Tuning a nanobody against a putative bacterial thioesterase

The starting design was a 124-residue nanobody that rested its CDR2 and CDR3 loops against a putative thioesterase domain-containing protein from a BD1-7 clade bacterium. All structures and binding effects here were computed, and none was tested experimentally.

Target sequence: MTNTLIDRLSEFVNENLPLMVNMGVSVESYDSKELVIQAPLSLNHNDKGTGFGGSLYCLCVMDAIGLAFMKCFEHGIDPDLVVGRAEIEYKAPVNSKNIQARSVSPDDKQWDEFFRDYEEFGKAAISLESHIHENGSVAVTFRGRFAIIGER

Starting nanobody: QVQLQESGGGLVQAGESLRLSCAASGGPVRLRIMGWFRQAPGKEREFVASIFLSFGLPYAMDFVKGRFTISRDNSKNTLYLQMNSLKPEDTAVYYCAARRGRIWSTKEGDYDYWGQGTQVTVSS

The two are predicted to dock like this:
Amino acid sequence: MTNTLIDRLSEFVNENLPLMVNMGVSVESYDSKELVIQAPLSLNHNDKGTGFGGSLYCLCVMDAIGLAFMKCFEHGIDPDLVVGRAEIEYKAPVNSKNIQARSVSPDDKQWDEFFRDYEEFGKAAISLESHIHENGSVAVTFRGRFAIIGER
Amino acid sequence: QVQLQESGGGLVQAGESLRLSCAASGGPVRLRIMGWFRQAPGKEREFVASIFLSFGLPYAMDFVKGRFTISRDNSKNTLYLQMNSLKPEDTAVYYCAARRGRIWSTKEGDYDYWGQGTQVTVSS
């Protein structure tokens, strides 16, 4: 049976985020603890044939905000999410033909605080990460501060 | 100012299907959740199913799970309820409802806008 959450995130991306579509972004897997999204190197390479830094950033930020969307939906919230502050470190070249960004959920206590703040105050923020591995090591590290905004 | 208009109700035999539609129009207010409630004669209005409009992800009560499917067409602001394997117990006035808020709810008091209702009658 197809995972409904994966299907809905994929539909949202395809309908609303043309840059992600042009990058060939797809949702690989989701298990409530980790979201993995991917894109082909062939559409996202630099002049040296490795992963283009701009594409790697886009994949990572989409991975992290996608995790936040999934968590909000599981909690019964239709969020308006934005990234406020982000950092990325390019530690090594990315050569894999299928580039994967992985965002591991922070502890449930951080989500509990996030949802409590939103339900009580109409705003909340959480720090999320996404990583791309190459040859078993971290090649790209992304960290972002994501806010849920708007009328609850 | 927001107006919800149901259609598709009628009389059917047990075991048959019906598809209800709800068109949302008017107003600058963004709707985030739409759903269906029903009210049988002499009973309180009860939640049937809802959907998050942005994600299109549905939720339905256990008593209709597997028989009713809720869906939407955001380009037309239209909500659908496909009702299969209808039973006489499904006889009710079906109401379309909408919520501006972002938090899911089964409570009728949390819904901001309501249609006039469409009668569904299932004969044995």

Numbering runs sequentially along each chain, without an antibody scheme. In CDR2, the binder's F52, F55 and L57 gathered around F73 on a target helix. In CDR3, R102 and W104 made backbone hydrogen bonds with target loops. Each variant edited the parent sequence, meaning the best nanobody so far.

I103→R replaced a CDR3 isoleucine lying against target Y118 and R152. The variant was predicted to perform on a par with the parent sequence, which was kept. The arginine touched target I77 instead, and a new salt bridge from binder R30 to target D80 may have offset hydrogen bonds lost by binder R102.

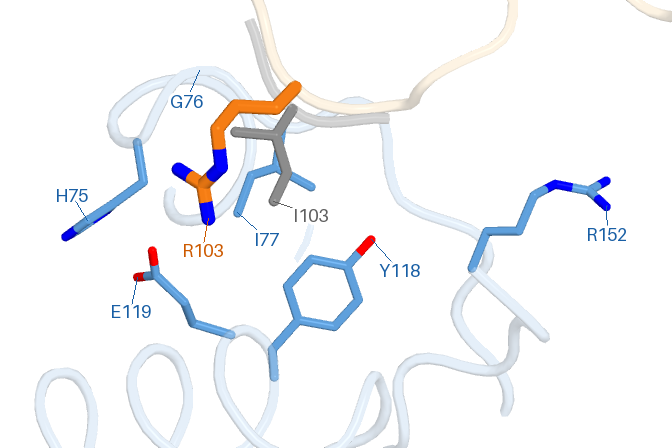
I103→R, with the old side chain gray, the new one orange, and target residues including I77, Y118 and R152 blue. Only one of the repeated predictions is pictured each time, with dashes for its possible hydrogen bonds; the description keeps to bonds found in a majority of the models.

F52→W enlarged a CDR2 ring nestled against target F73, G76, I77 and D78. Predicted affinity fell sharply. No reliable binding arrangement emerged, perhaps because the bulkier ring fitted poorly.

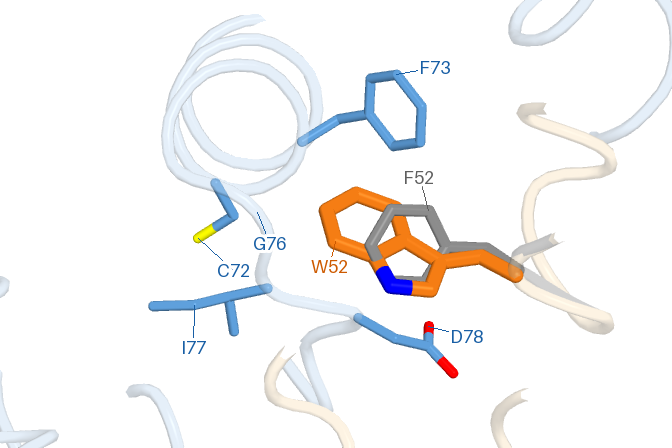
F52→W overlaid on the parent's pose, near target F73 and I77.

R99→H changed a CDR3 arginine that only grazed target R152. This variant was expected to bind far worse than the parent sequence. It could not be placed with confidence, which such a marginal contact does not explain.

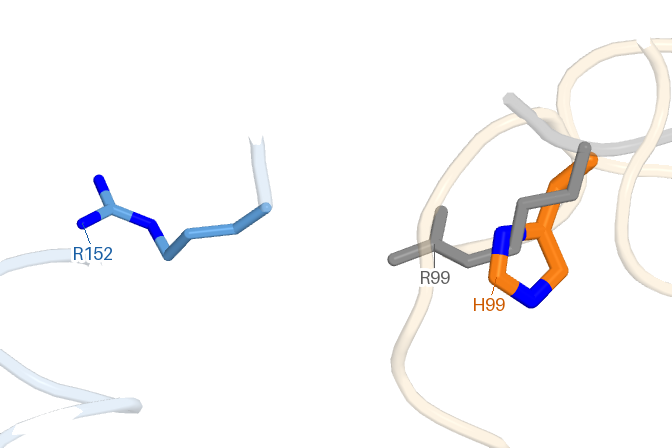
R99→H beside target R152.

F52→V put a small, branched side chain where the ring met target F73 and the following loop. Modelled binding was far worse. The complex was uncertain, but valine plausibly covered too little of this surface.

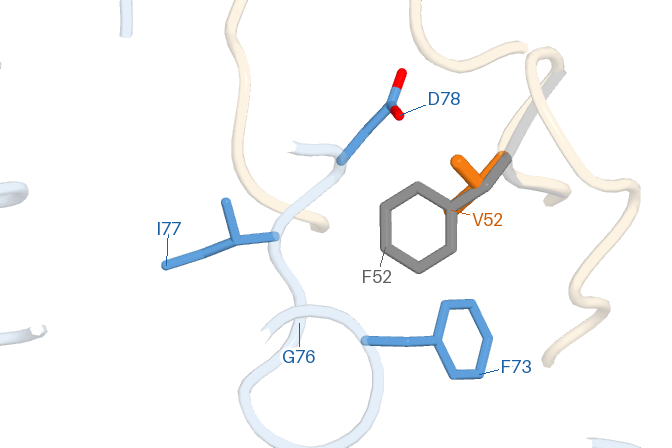
F52→V overlaid on the parent's pose, near target F73 and D78.

F55→Y added a hydroxyl to the CDR2 ring touching target R8, F12, F69 and F73. The tyrosine form was predicted to perform far worse. It found no convincing placement, possibly because burying a polar group among phenylalanines is costly.

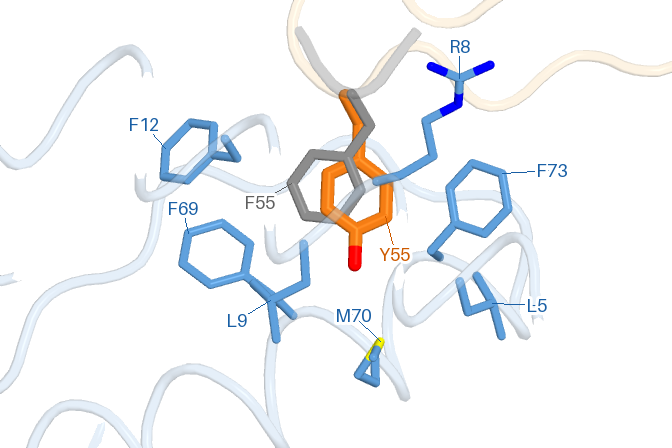
F55→Y overlaid on the parent's pose, near target F12, F69 and F73.

F55→T took the ring out of that same aromatic cluster. Computed affinity dropped steeply. No dependable pose remained, and small, polar threonine probably could not replace the ring's broad hydrophobic contact.

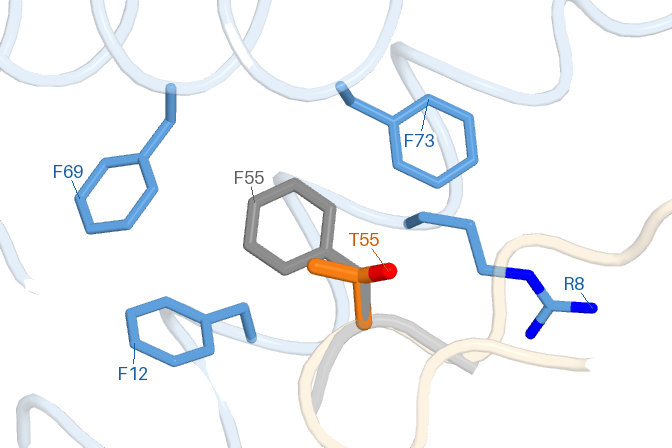
F55→T overlaid on the parent's pose, near target F12, F69 and F73.

L57→V shortened a CDR2 side chain touching target L5 and F73. The variant was expected to bind far better, and it became the parent sequence. Valine kept both contacts and added target R8, while binder P58 reached target T4. The compact side chain may have let the loop settle closer, outweighing any repulsion from the binder's framework R72, now near target R8.

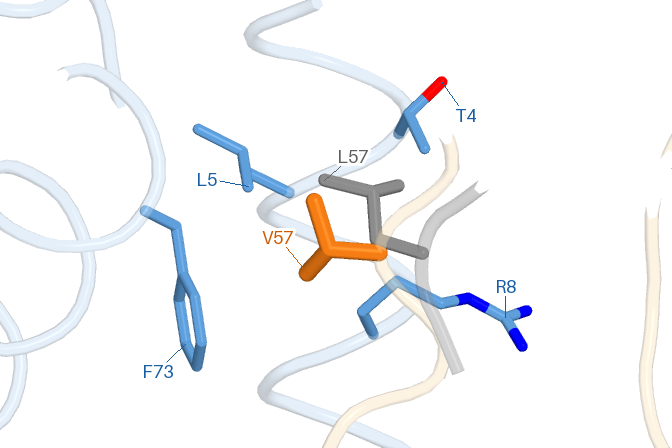
L57→V among target T4, L5, R8 and F73.

R32→Q removed the charge from a CDR1 residue that brushed target D78. Predicted binding was far worse than that of the parent sequence. The binder's position became uncertain. Positive charge near this acidic target loop may matter even with little direct contact.

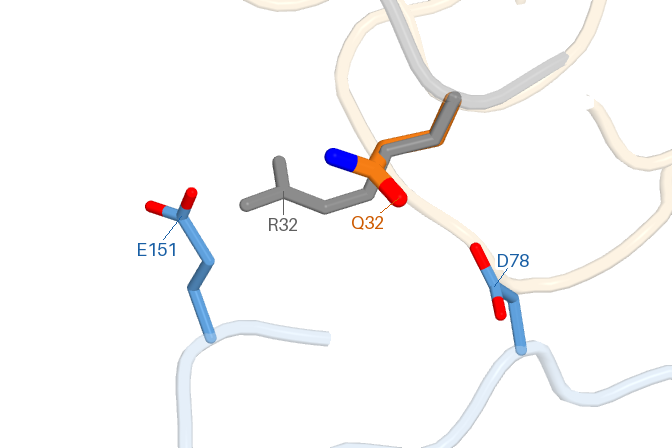
R32→Q overlaid on the parent's pose, near target D78 and E151.

W104→R replaced a CDR3 tryptophan that lay against target G76 and shared a backbone hydrogen bond with it. The arginine form was predicted to perform far better, and the edit joined V57 in the parent sequence. Both G76 contacts persisted. Binder R102 gained packing against target R152, binder F55 traded packing against target R8 for a backbone hydrogen bond, and binder Y59 lost its hydrogen bond to target F73. These mixed shifts do not clearly explain the gain.

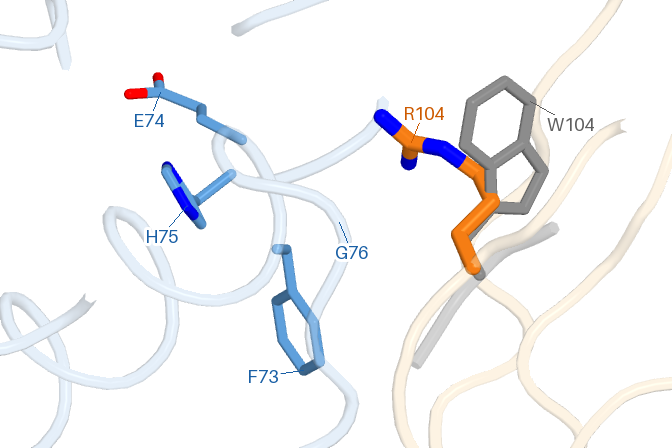
W104→R beside target E74, H75 and G76.

F52→Y added a hydroxyl to the ring facing target F73, G76, I77 and D78. Modelled affinity decreased greatly. No trustworthy complex emerged, suggesting little tolerance here for extra length or polarity.

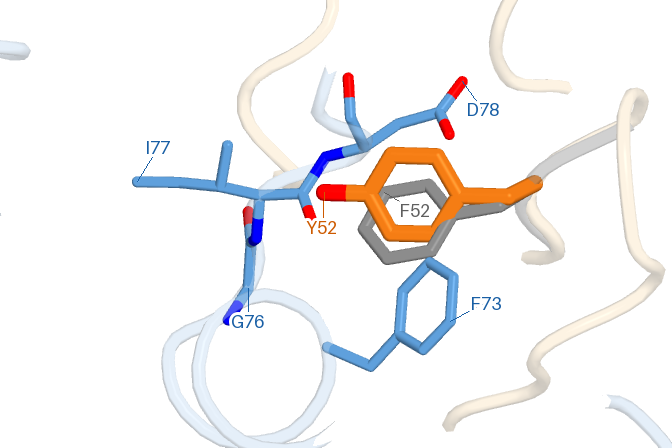
F52→Y overlaid on the parent's pose, near target F73 and I77.

R104→P altered the residue whose backbone bonded to target G76. The variant was expected to bind far worse. Its placement was unresolved. Proline lacks an amide hydrogen and restricts the backbone, either of which could have disrupted that pairing.

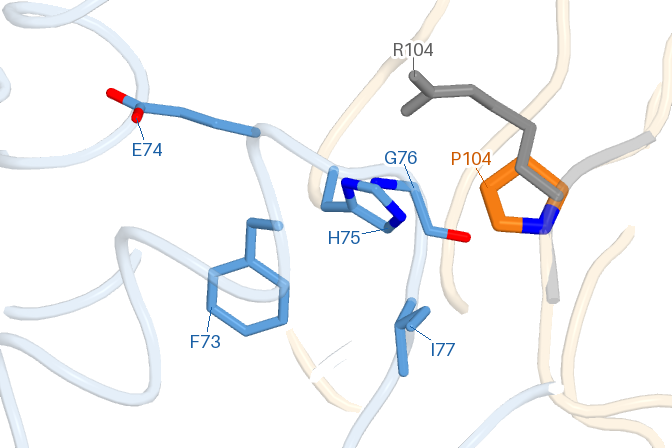
R104→P overlaid on the parent's pose, near target H75 and G76.

R32→K swapped one positive residue for another at the glancing contact with target D78. Computed binding was on par with that of the parent sequence, so arginine stayed. Lysine formed salt bridges with target D78 and D80, but binder R102 lost a hydrogen bond to D78 and its packing against target R152. Gains and losses may have cancelled.

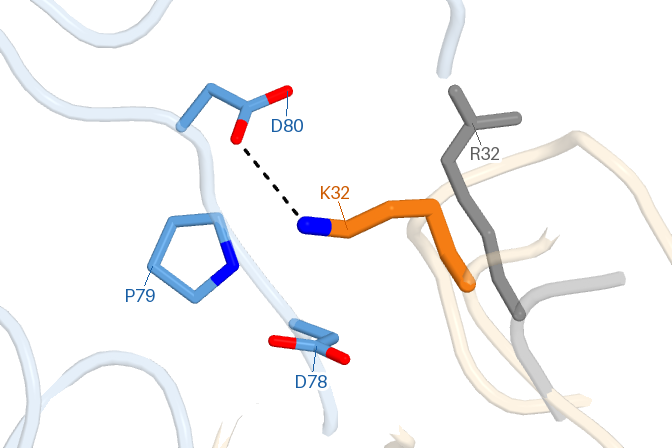
R32→K beside target D78, P79 and D80.

R104→K kept the positive charge on the residue paired with target G76. The lysine form was predicted to perform far worse. The G76 contacts survived, while binder P58 left target T4 and binder F55 regained packing against target R8. Charge alone seemed insufficient, though the contacts do not reveal why arginine was preferred.

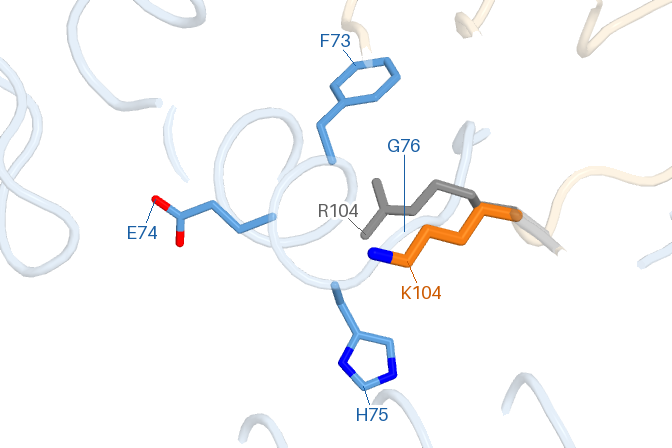
R104→K beside target E74, H75 and G76.

F52→W, now alongside V57 and R104, again enlarged the ring against target F73 and its adjoining loop. Predicted affinity fell a long way. Tryptophan kept the same partners, but binder F55 lost contacts with target R8 and L9, and binder R102 lost packing against target R152. The extra bulk may have displaced other parts of the interface.

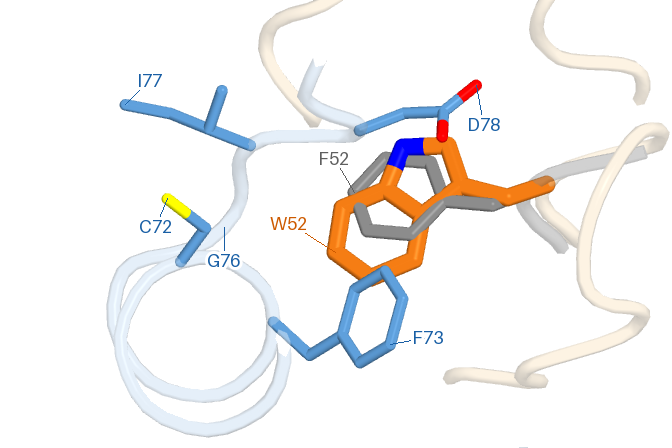
F52→W beside target F73, G76, I77 and D78.

F52→V shrank that same side chain in the updated parent sequence. This variant was expected to bind far worse. Valine reached target G76 and D78 but missed F73 and I77, and binder V57 slipped off target L5 and R8. New contacts from binder I103 apparently could not compensate for a looser CDR2.

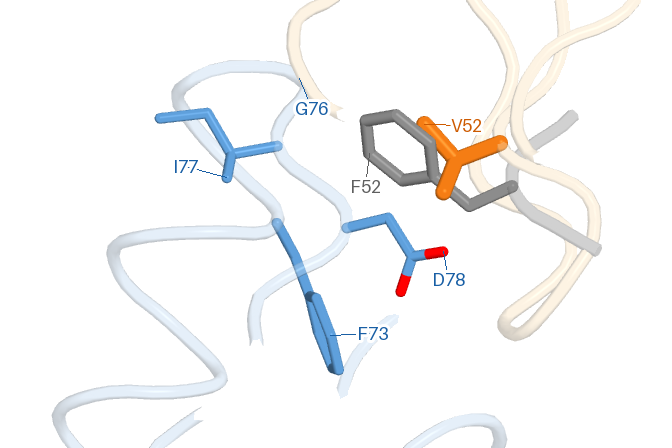
F52→V beside target F73, G76, I77 and D78.

G101→R added a long side chain at a CDR3 glycine that skimmed target R152. Modelled binding was worse than that of the parent sequence. Arginine found no lasting partner, and binder F55 lost contacts with target R8 and L9. The loop may have relied on glycine's flexibility.

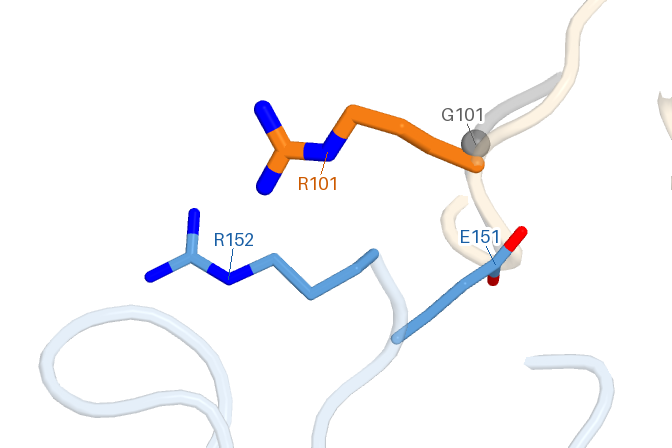
G101→R near target E151 and R152.

P58→N replaced the CDR2 proline resting on target T4. The asparagine form was predicted to perform far worse. It made no consistent target contact, and binder F55 lost its backbone hydrogen bond to target R8. Proline probably supplied both a small nonpolar contact and useful stiffness.

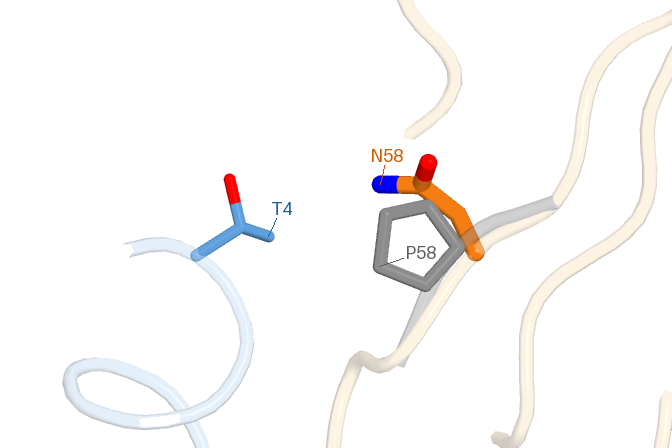
P58→N near target T4.

R102→W replaced the CDR3 arginine that hydrogen-bonded to the backbones of target D78, E151 and R152. Computed affinity decreased sharply. The variant had no well-defined pose, plausibly because tryptophan could not reproduce arginine's flexible reach and multiple hydrogen bond donors.

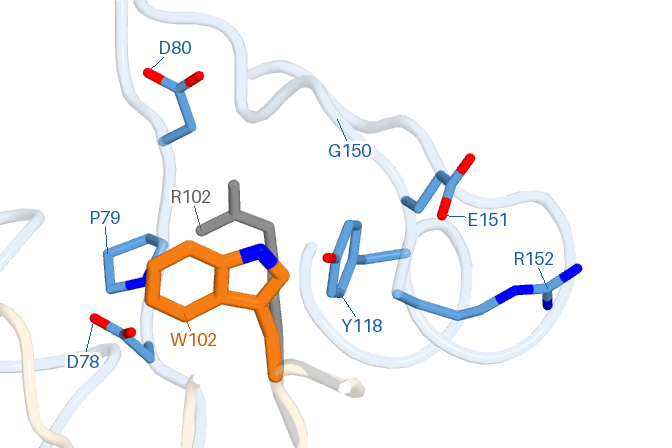
R102→W overlaid on the parent's pose, near target D78, E151 and R152.

The best design combined L57→V and W104→R. It had a confidently modelled interface and was predicted to bind far better than the starting nanobody.

Final sequence: QVQLQESGGGLVQAGESLRLSCAASGGPVRLRIMGWFRQAPGKEREFVASIFLSFGVPYAMDFVKGRFTISRDNSKNTLYLQMNSLKPEDTAVYYCAARRGRIRSTKEGDYDYWGQGTQVTVSS

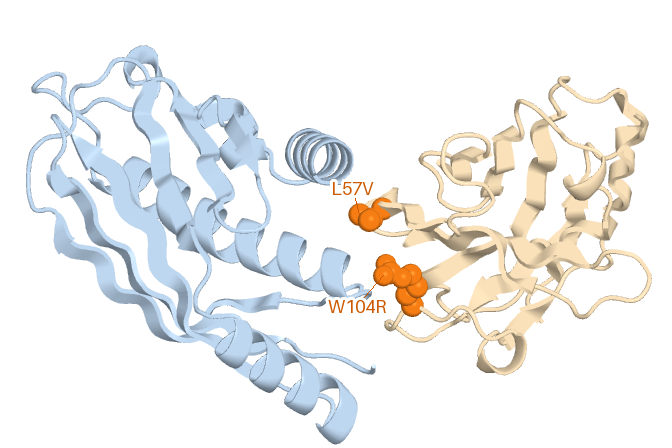
The final complex, with the target pale blue, the binder pale orange, and the edited V57 and R104 side chains as orange spheres.

Against this target, the predictions favor a closely fitted hydrophobic CDR2. Phenylalanine suited binder position 52, against target F73 and its loop, and position 55, among target L9, F12, F69 and F73. Compact valine at 57 and proline at 58 extended that surface along the target's first helix.

At the target's loops, they favor hydrogen bonding: binder S54 to target D78, binder R102 spanning target D78, E151 and R152, and the backbone of binder 104 paired with target G76. Arginine was the best residue tried at 104, while either arginine or lysine served at 32. The predictions argue against resizing either phenylalanine or adding a hydroxyl to it, placing proline or lysine at 104, or removing the charge at 32. They also urge care with binder R99 and G101, where edits were costly despite scant contact with the target.